A Case Study in Recognition: A Minibinder for a MaoC-like Domain-Containing Protein

The target is a MaoC-like domain-containing protein from Chloroflexota, and the sequence used here may be one domain of it. Its binding site sets a mixed chemical problem. An exposed strand offers backbone groups that want partners, flanked by charged side chains. Beside it, helices present greasy residues interspersed with small polar ones. A binder must satisfy both surfaces at once.

Target sequence: MSQVYFEDLEPGDEVGPLPKTPTREQIREYASLSTLSQGRFSSDEDAKGEGLQGMIVPGNMSMSFLSQLLTDWAGPEGHVAKLEVNFRRMVNPGDSLECKAMVTDLGEVDGTNRVTLDAYIENQDGERPVQGIAEVILPNR

The binder is a minibinder of 84 residues, and every swap below is made in it, never in the target.

Starting binder sequence: EDFYDDYSMTIDFNEEEMFKVALKRLKKLGNEELISKLEKYYKRRLEYLAKRGRTISFKSEPKFSSEKFEDSIIGYYLNLLKRD

Computed backbone of the complex, before any changes:
Amino acid sequence: MSQVYFEDLEPGDEVGPLPKTPTREQIREYASLSTLSQGRFSSDEDAKGEGLQGMIVPGNMSMSFLSQLLTDWAGPEGHVAKLEVNFRRMVNPGDSLECKAMVTDLGEVDGTNRVTLDAYIENQDGERPVQGIAEVILPNR
Amino acid sequence: EDFYDDYSMTIDFNEEEMFKVALKRLKKLGNEELISKLEKYYKRRLEYLAKRGRTISFKSEPKFSSEKFEDSIIGYYLNLLKRD
């Protein structure tokens, strides 16, 4: 596993893409390990009973895709410190997602090398159902 | 038409606290397979850092938050553990 170093970064540097295609089975598995009990996470039929066109991916699950992107990028000596997101559109089973981030700022905060990134998930239609800001701590060489 | 649930969520990552939260949840559920995978992952993580002369150095005060925070932590680990 490679390591990204703070000195090697510039604003505009890109992270990803991390492709995700969530399945109905994956959504049910996630829901079974969480506090999510709503029918919209169980079946298309139950989701329709709730007024939706079909099952949806829980916001917490889609957020975890960005957490994975950033953790994989930060490497074993890096640390994702913070992730804040807005959930702007529903994500459905079978959506072809790309998880991406871009470095927006670099600086030292409290003696640590802190990288600020825009982080987002883009779907097959070019929309961004999940959009946010992350802070990652990276080592020097 | 766009049907969405527009809201925000924030995670402040503390790896030791996250491990404890995830482990507690999995034990409550009785999911022995994921408990085993999580403990093995965390043990390897600590061993890796120790070999490089590092520890999980951020001992912030535990901040217990909403069920949404705990659910997010489960998602994070589920993704990591499935990469085995």
């Amino acid at each position: 596993m490679s390591q990204v170093y703070f000195e090697d970064l510039e604003p505009g540097d890109e992270v990803g893409p991390l492709p995700k295609t969530p399945t109905r089975e994956q959504i049910r598995e996630y829901a079974s390990l969480s506090t999510l009990s709503q029918g919209r996470f169980s079946s298309d039929e139950d989701a329709k009973g709730e007024g939706l066109q079909g099952m949806i991916v829980p916001g917490n699950m889609s957020m975890s895709f960005l957490s994975q992107l950033l953790t994989d990028w930060a490497g074993p000596e890096g640390h994702v410190a913070k992730l804040e997101v807005n959930f702007r559109r529903m994500v459905n089973p079978g959506d072809s997602l790309e998880c991406k981030a871009m470095v927006t700022d670099l600086g030292e905060v409290d003696g640590t090398n802190r990288v600020t990134l825009d982080a987002y998930i883009e779907n097959q239609d070019g929309e961004r159902p999940v959009q946010g800001i992350a802070e990652v701590i990276l080592p020097n060489r | 038409e766009d049907f969405y649930d527009d809201y925000s969520m924030t995670i402040d990552f503390n790896e030791e606290e996250m491990f404890k939260v995830a482990l507690k949840r999995l034990k409550k559920l009785g999911n022995e397979e994921l408990i085993s995978k999580l403990e093995k992952y965390y043990k390897r993580r600590l061993e890796y850092l120790a070999k490089r002369g590092r520890t999980i150095s951020f001992k912030s005060e535990p901040k217990f938050s909403s069920e949404k925070f705990e659910d997010s932590i489960i998602g994070y680990y589920l993704n990591l553990l499935k990469r085995d």

All structures and binding outcomes here are computed predictions, not laboratory measurements.

In the starting model, the binder's first strand runs beside target residues 81 to 87. Tyr7, Met9, Ile11 and Phe13 of the binder form backbone hydrogen bonds there. The binder's third helix covers the target's helices, with Ile74 and Leu78 against target Leu33 and Asn79 bonded to target Ser64. Binder Arg52 and Arg54 pair with target Glu77, while Lys82 and Arg83 pair with target Glu29 and Asp72. Each design below changes one or two binder residues of the current lead, the best design so far.

1. The first design puts valine in place of Ser8, on the binder's first strand. The swap is predicted to be tolerated, no more, so the starting binder remains the current lead. Serine only grazes target Val85 and Asn86, whereas valine rests against target Glu84. Valine has no charge to offer that acidic residue, which may be why the added contact brings no clear gain.

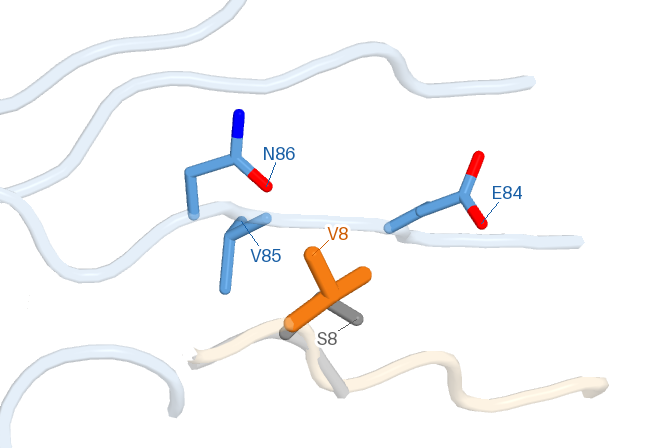
Valine in place of binder Ser8, with the old side chain in gray, the new one in orange and target residues Glu84, Val85 and Asn86 in blue. The close-ups each come from a single predicted structure, whose polar contacts are dashed; the description keeps to bonds found in a majority of the models.

2. Here lysine takes the place of Ser8 and, in a loop, of Asn31. The pair is predicted to be advantageous, and this design becomes the current lead. Lys8 now lies along target Glu84 and Asn86, and Lys31 makes firmer contact with target Leu33 than asparagine did. Opposite charges at Lys8 and Glu84 plausibly help, but the two swaps arrive together and their shares cannot be told apart.

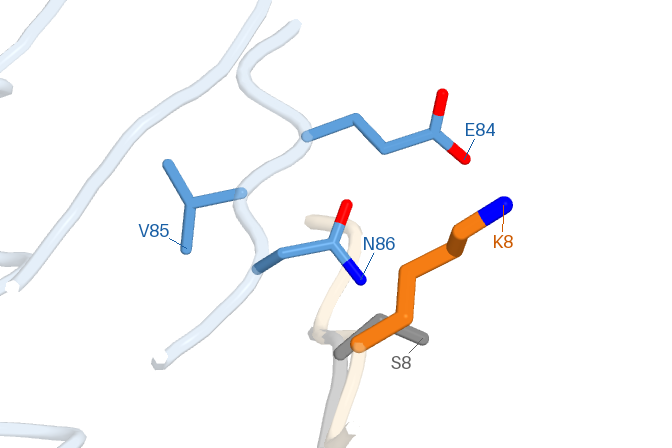
Lysine in place of binder Ser8, near target residues Glu84, Val85 and Asn86.

3. Leucine in place of Tyr4, in the loop before the first strand, is combined with histidine in place of Arg83, near the binder's far end. Predicted binding is weaker, and the current lead stays. Tyr4 had touched target Arg88, Arg89 and Met90 and hydrogen-bonded to the backbone of Arg89; leucine only brushes Phe87. Arg83 had a salt bridge to target Asp72, which histidine does not keep. Either loss could contribute, and this design does not separate them.

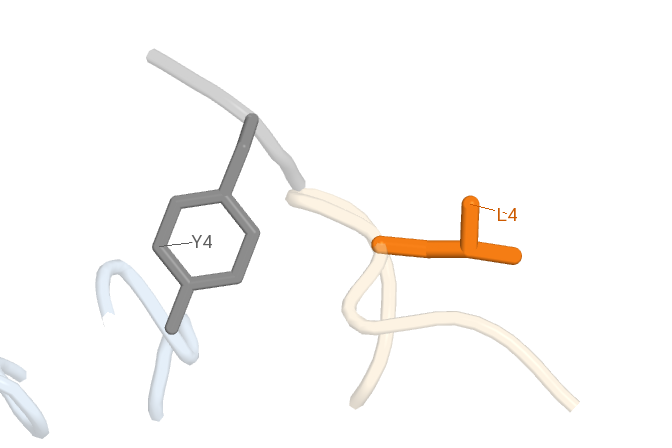
Leucine in place of binder Tyr4, with the old binder laid onto the new pose and no target residue close enough to be drawn.

4. Glycine in place of Lys31 tests that loop position alone. By the score this design is inferior, and it is set aside. Lysine rests on target Leu33; glycine, having no side chain, holds no steady contact with the target. Binder Leu49 picks up target Glu77, but Phe13 lets go of target Leu83. The simplest inference is that the length of the lysine side chain is useful here.

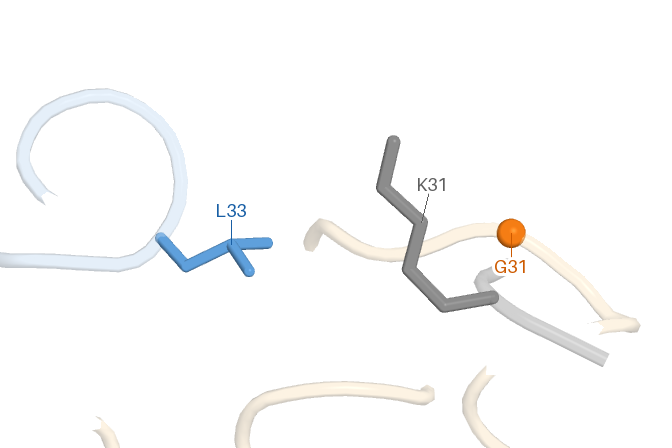
Glycine in place of binder Lys31, beside target Leu33.

5. Alanine replaces Ile11 in the middle of the first strand, and phenylalanine replaces Leu34 on the second helix. The combination is expected to be a far weaker binder, so the current lead is unchanged. Ile11 had contacted target Met63 and shared a backbone hydrogen bond with Leu83; with alanine both are gone, and neighboring Phe13 loses contacts with target Ala81, Lys82 and Leu83. Phe34 still reaches Leu33. Alanine's small size is the likelier culprit, though the pair is not separated.

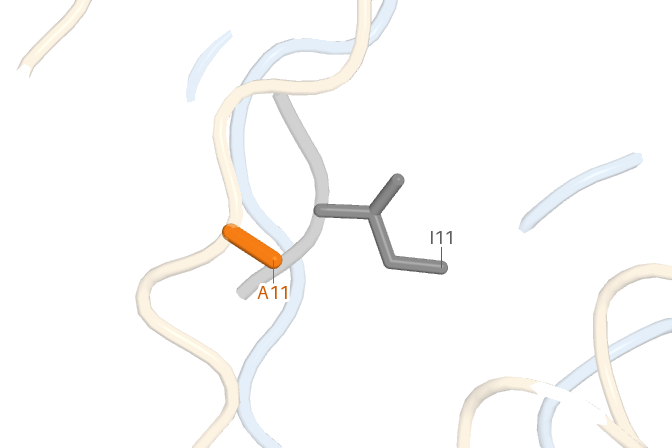
Alanine in place of binder Ile11, with the old binder laid onto the new pose and no target residue close enough to be drawn.

6. Leucine in place of Met9, on the first strand, is paired with serine in place of Arg83. Computed binding goes down, and the design is not carried forward. Leu9 keeps target Met63 and the backbone hydrogen bond with Val85 but gives up Asn60 and Phe87. Ser83, short and uncharged, cannot maintain the salt bridge to target Asp72. That lost charge pairing may matter, yet the contribution of Leu9 remains open.

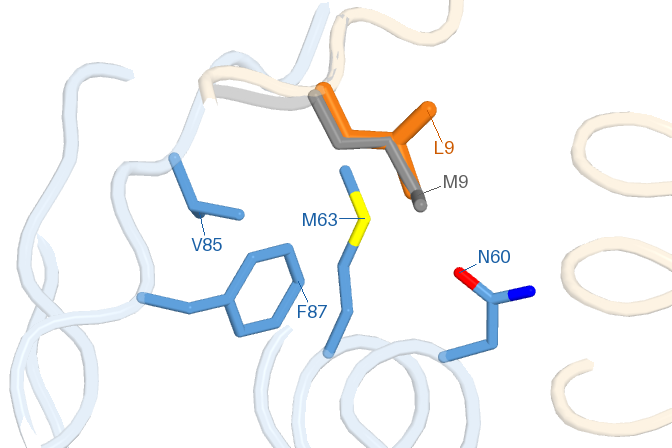
Leucine in place of binder Met9, with target residues Asn60, Met63, Val85 and Phe87.

7. Glutamine in place of Arg45, on the second helix, is predicted to be damaging, and the current lead holds. The arginine side chain hydrogen-bonds to the backbone of target Pro76 and Gly78. Glutamine merely skims Pro76. It is polar too, but shorter and uncharged, so reach probably counts. A new backbone hydrogen bond between binder Asp6 and target Phe87 does not make up the difference.

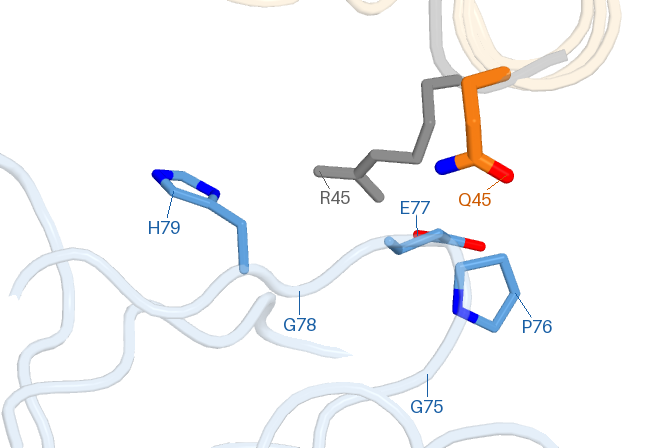
Glutamine in place of binder Arg45, near target residues Gly75, Pro76, Glu77, Gly78 and His79.

8. Isoleucine in place of Tyr48, also on the second helix, is superior by the score and becomes the current lead. Both side chains rest on target Pro76, so the direct contact hardly changes; nearby, binder Leu49 gains contact with target Glu77. A compact, wholly nonpolar side chain may suit the proline better, but the contacts alone do not fully explain the gain.

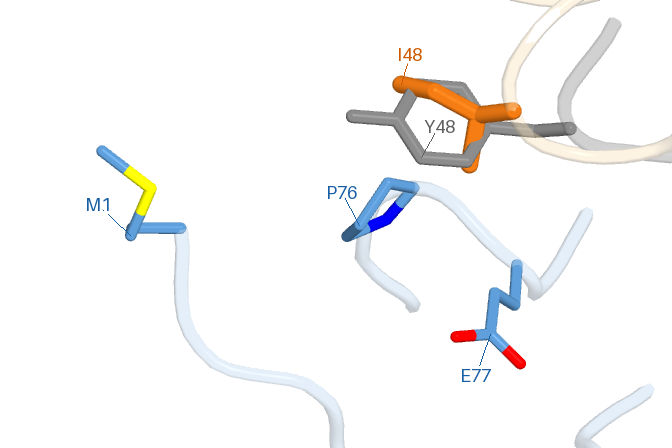
Isoleucine in place of binder Tyr48, with target residues Met1, Pro76 and Glu77.

9. Phenylalanine in place of Ile11 is combined with valine in place of Leu78, on the third helix. Predicted binding is roughly level, and the current lead is kept. Phe11 retains the backbone hydrogen bond with target Leu83 but loses Met63; Val78 keeps Leu33 but loses Tyr30. Binder Asn79 trades a hydrogen bond to Ser64 for others to Lys20 and Gln68, which may balance the losses.

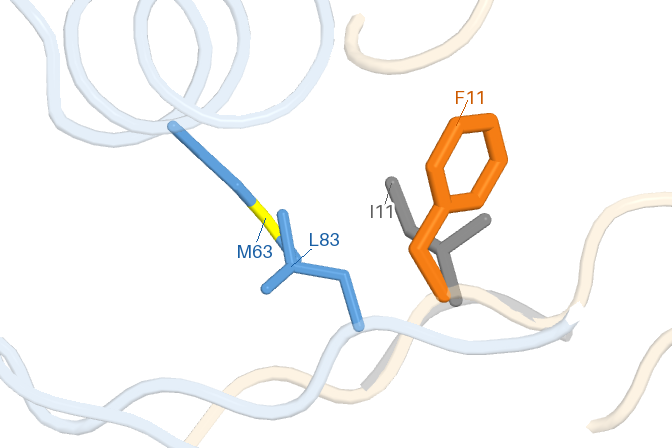
Phenylalanine in place of binder Ile11, near target residues Met63 and Leu83.

10. Leucine in place of Met9 returns, this time alone. It is predicted to be tolerated, neither helping nor hurting clearly, and it is not carried forward. Leu9 preserves contact with target Asn60, Met63 and Phe87, along with the backbone hydrogen bond to Val85. Both side chains are nonpolar and similar in bulk, which fits the result. It also makes the loss of Arg83 a stronger suspect in the earlier pairing.

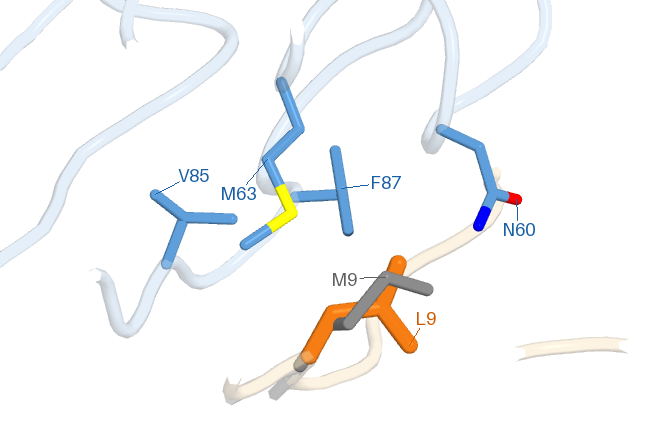
Leucine in place of binder Met9, tested alone, with target residues Asn60, Met63, Val85 and Phe87.

11. On the third helix, isoleucine replaces Lys68 and arginine replaces Ile74. Computed binding goes down sharply, and the current lead stands. Arg74 still touches target Leu33 and hydrogen-bonds to its backbone, but binder Arg25 loses its own bond to that backbone. Lys68 had only a faint contact with target Asn60, and Ile68 has none that lasts. Placing a charge where a nonpolar side chain met Leu33 is a probable cost, though the contacts do not account for so large a fall.

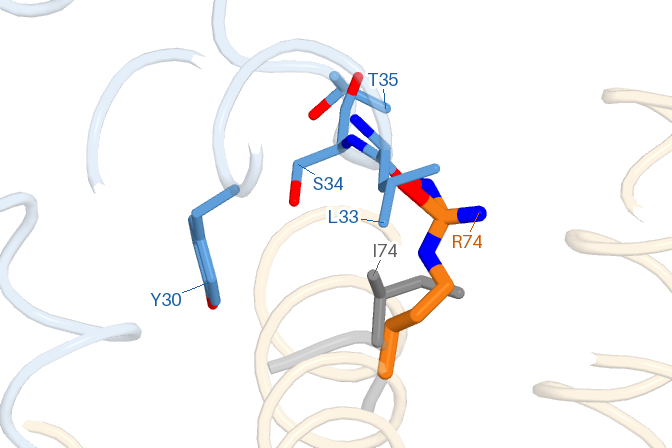
Arginine in place of binder Ile74, near target residues Tyr30, Leu33, Ser34 and Thr35.

12. Tyrosine in place of Asp2, near the start of the chain, joins phenylalanine in place of Ser72, on the third helix. The design is expected to be a stronger binder and becomes the current lead. Residue 2 has no steady target contact before or after. Ser72 made a hydrogen bond to target Asn60; Phe72 instead spreads over Asn60, Met63, Ser64 and Ser67. That larger nonpolar surface is the likelier source of the gain, though Tyr2 is not ruled out.

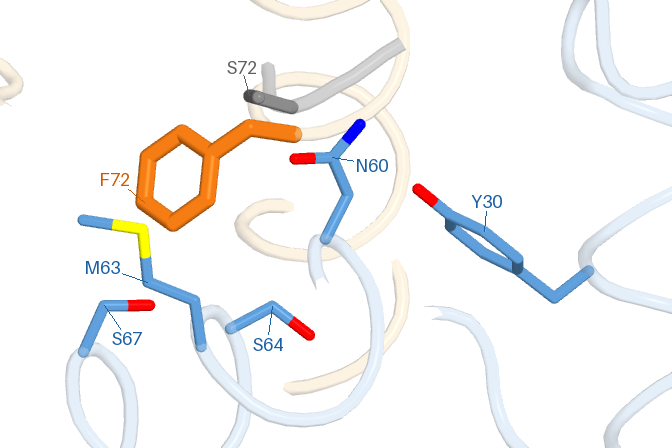
Phenylalanine in place of binder Ser72, among target residues Tyr30, Asn60, Met63, Ser64 and Ser67.

13. Leucine in place of Phe3 and valine in place of Asp5 both alter the loop leading to the first strand. The pair is predicted to be tolerated, with the current lead unchanged. Phe3 had touched target Met90, a contact Leu3 does not hold, while Val5 makes only light contact with Phe87, Arg88 and Arg89. Binder Lys8 also loses its salt bridge to Glu84. Why these losses cost so little is not evident from the contacts.

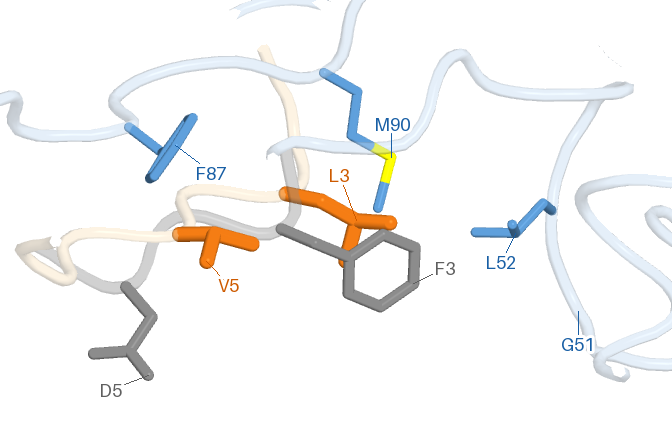
Leucine in place of binder Phe3 and valine in place of Asp5, with target residues Gly51, Leu52, Phe87 and Met90.

14. Phenylalanine in place of Lys59, in the loop before the third helix, leaves predicted binding about where it was, and the current lead remains. Lys59 has no steady target contact, whereas Phe59 lies against His79 and Ile137. Elsewhere, binder Ile11 loses target Met63 and Glu67 loses Thr35. The new aromatic contact may simply be offset by those losses.

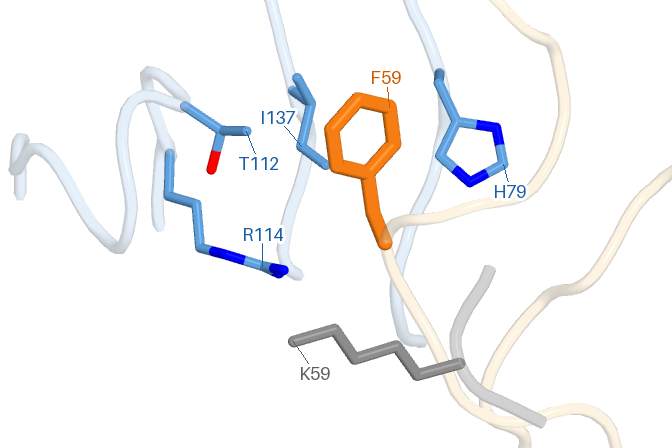
Phenylalanine in place of binder Lys59, with the old binder laid onto the new pose and target residues His79, Thr112, Arg114 and Ile137.

15. The same phenylalanine in place of Lys59 is now joined by isoleucine in place of Asn79, on the third helix. This design is also about equal to the current lead, which is retained. Asn79 had hydrogen-bonded to target Ser64; Ile79 gives that up and rests on Ser64, Phe65 and Gln68. Nonpolar contact may compensate for the lost polar bonds, since the exchange shows no clear net effect.

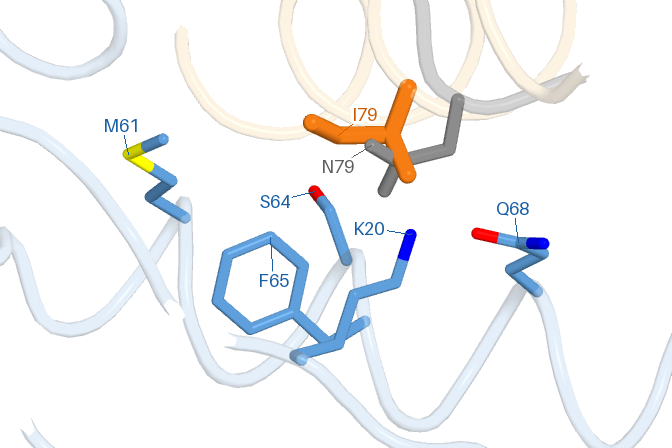
Isoleucine in place of binder Asn79, near target residues Lys20, Met61, Ser64, Phe65 and Gln68.

16. Glutamate in place of Tyr76, on the third helix, is inferior by the score and goes no further. Tyr76 lies against target Ser67. Glu76 forms hydrogen bonds to Ser67 and Thr71, but these do not rescue the design. Losing the broad aromatic ring is a reasonable explanation, although binder Lys8 also loses its salt bridge to Glu84 and Tyr4 its contact with Arg89.

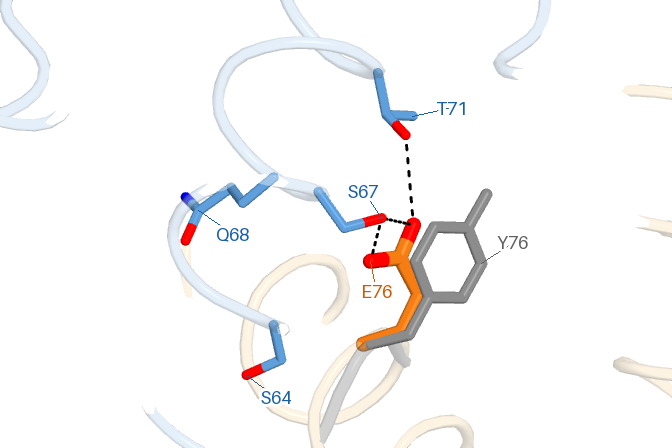
Glutamate in place of binder Tyr76, near target residues Ser64, Ser67, Gln68 and Thr71.

17. Leucine in place of Phe3 is now tried by itself. It is predicted to be tolerated, and the current lead is unchanged. Here Leu3 keeps the contact with target Met90, although binder Tyr4 loses Arg89. Either nonpolar side chain appears adequate at this edge of the interface.

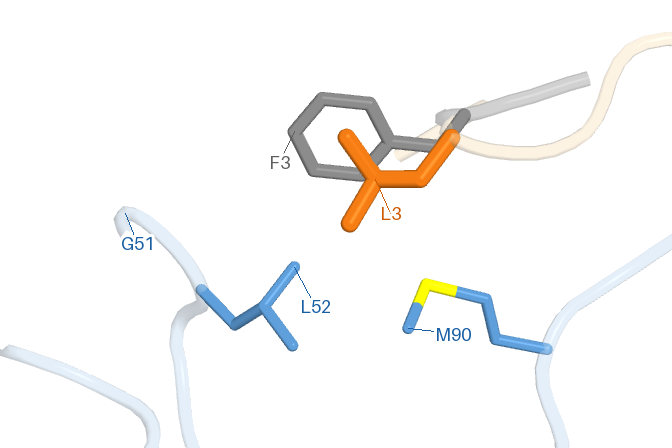
Leucine in place of binder Phe3, tested alone, with target residues Gly51, Leu52 and Met90.

18. Isoleucine replaces Phe13, at the end of the first strand's run, and tyrosine returns in place of Ile48. Predicted binding is weaker, so the current lead is kept. Ile13 retains target Val80, Ala81 and the backbone hydrogen bond with Ala81 but loses Lys82. Tyr48 touches Pro76 and Glu77. The smaller side chain at 13 may cost contact, and the return of tyrosine at 48 may also weigh against the design; the two are not separated.

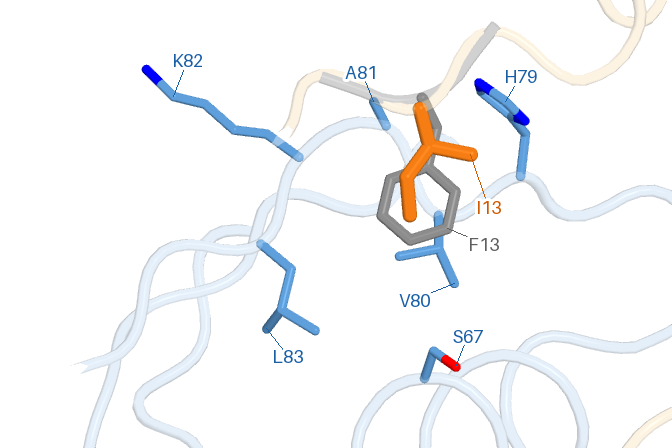
Isoleucine in place of binder Phe13, near target residues Ser67, His79, Val80, Ala81, Lys82 and Leu83.

19. Glutamate in place of Asp12, on the first strand, accompanies arginine in place of Glu67, on the third helix. The result is predicted to be neutral, and the current lead is not replaced. Glu12 settles against target Lys82, where aspartate made only slight contact, and Arg67 still meets Thr35. Binder Lys8 loses its salt bridge to Glu84, which may cancel any benefit from the longer acid.

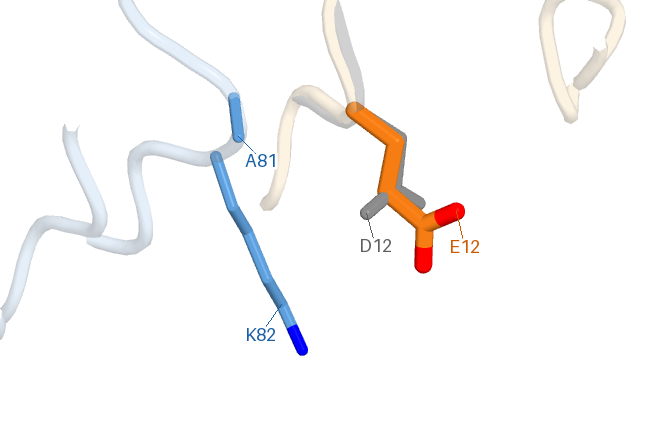
Glutamate in place of binder Asp12, near target residues Ala81 and Lys82.

The best design overall is the one that gained Tyr2 and Phe72. It also carries Lys8, Lys31 and Ile48, and its computed binding is far stronger than that of the starting binder.

Final binder sequence: EYFYDDYKMTIDFNEEEMFKVALKRLKKLGKEELISKLEKYYKRRLEILAKRGRTISFKSEPKFSSEKFEDFIIGYYLNLLKRD

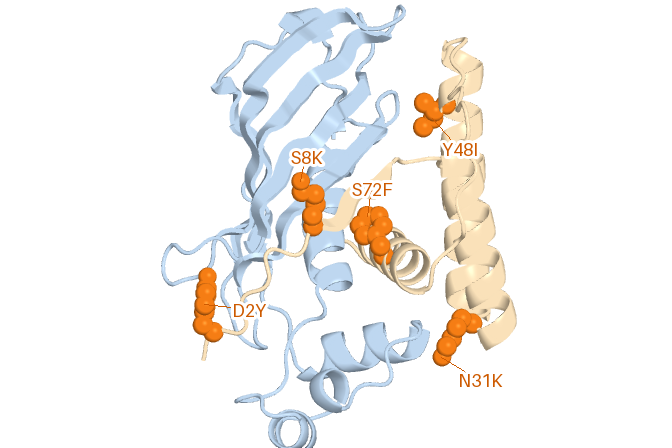
The whole final complex, with the target in pale blue, the binder in pale orange and the side chains that differ from the start as orange spheres.

What this target wants, as far as the predictions favor anything, is a binder strand aligned with target residues 81 to 87 and a largely nonpolar helix over its helical face. At position 11, keep a bulky nonpolar residue: alanine accompanies a severe loss, while phenylalanine is tolerated alongside another swap. Methionine and leucine both serve at 9, and phenylalanine and leucine at 3. Lysine at 8 suits acidic Glu84, although its salt bridge comes and goes without settling the outcome.

On the third helix, phenylalanine at 72 is favored for covering Asn60, Met63, Ser64 and Ser67, with the caveat that it arrived with Tyr2. Keep the aromatic ring at 76, and be wary of a charge at 74, where the evidence comes from a paired swap. Position 79 accepts either polar asparagine or nonpolar isoleucine.

Around the edges, long side chains do useful work. Arginine at 45 reaches the backbone of Pro76 and Gly78, lysine at 31 covers Leu33, and isoleucine at 48 is preferred over tyrosine beside Pro76. Arginine at 83 is worth keeping opposite Asp72: both designs that lose it are predicted to be weaker, though each carries a second change. Above all, avoid trading a well-placed nonpolar surface for a few new hydrogen bonds, and do not assume that an added contact will improve predicted binding.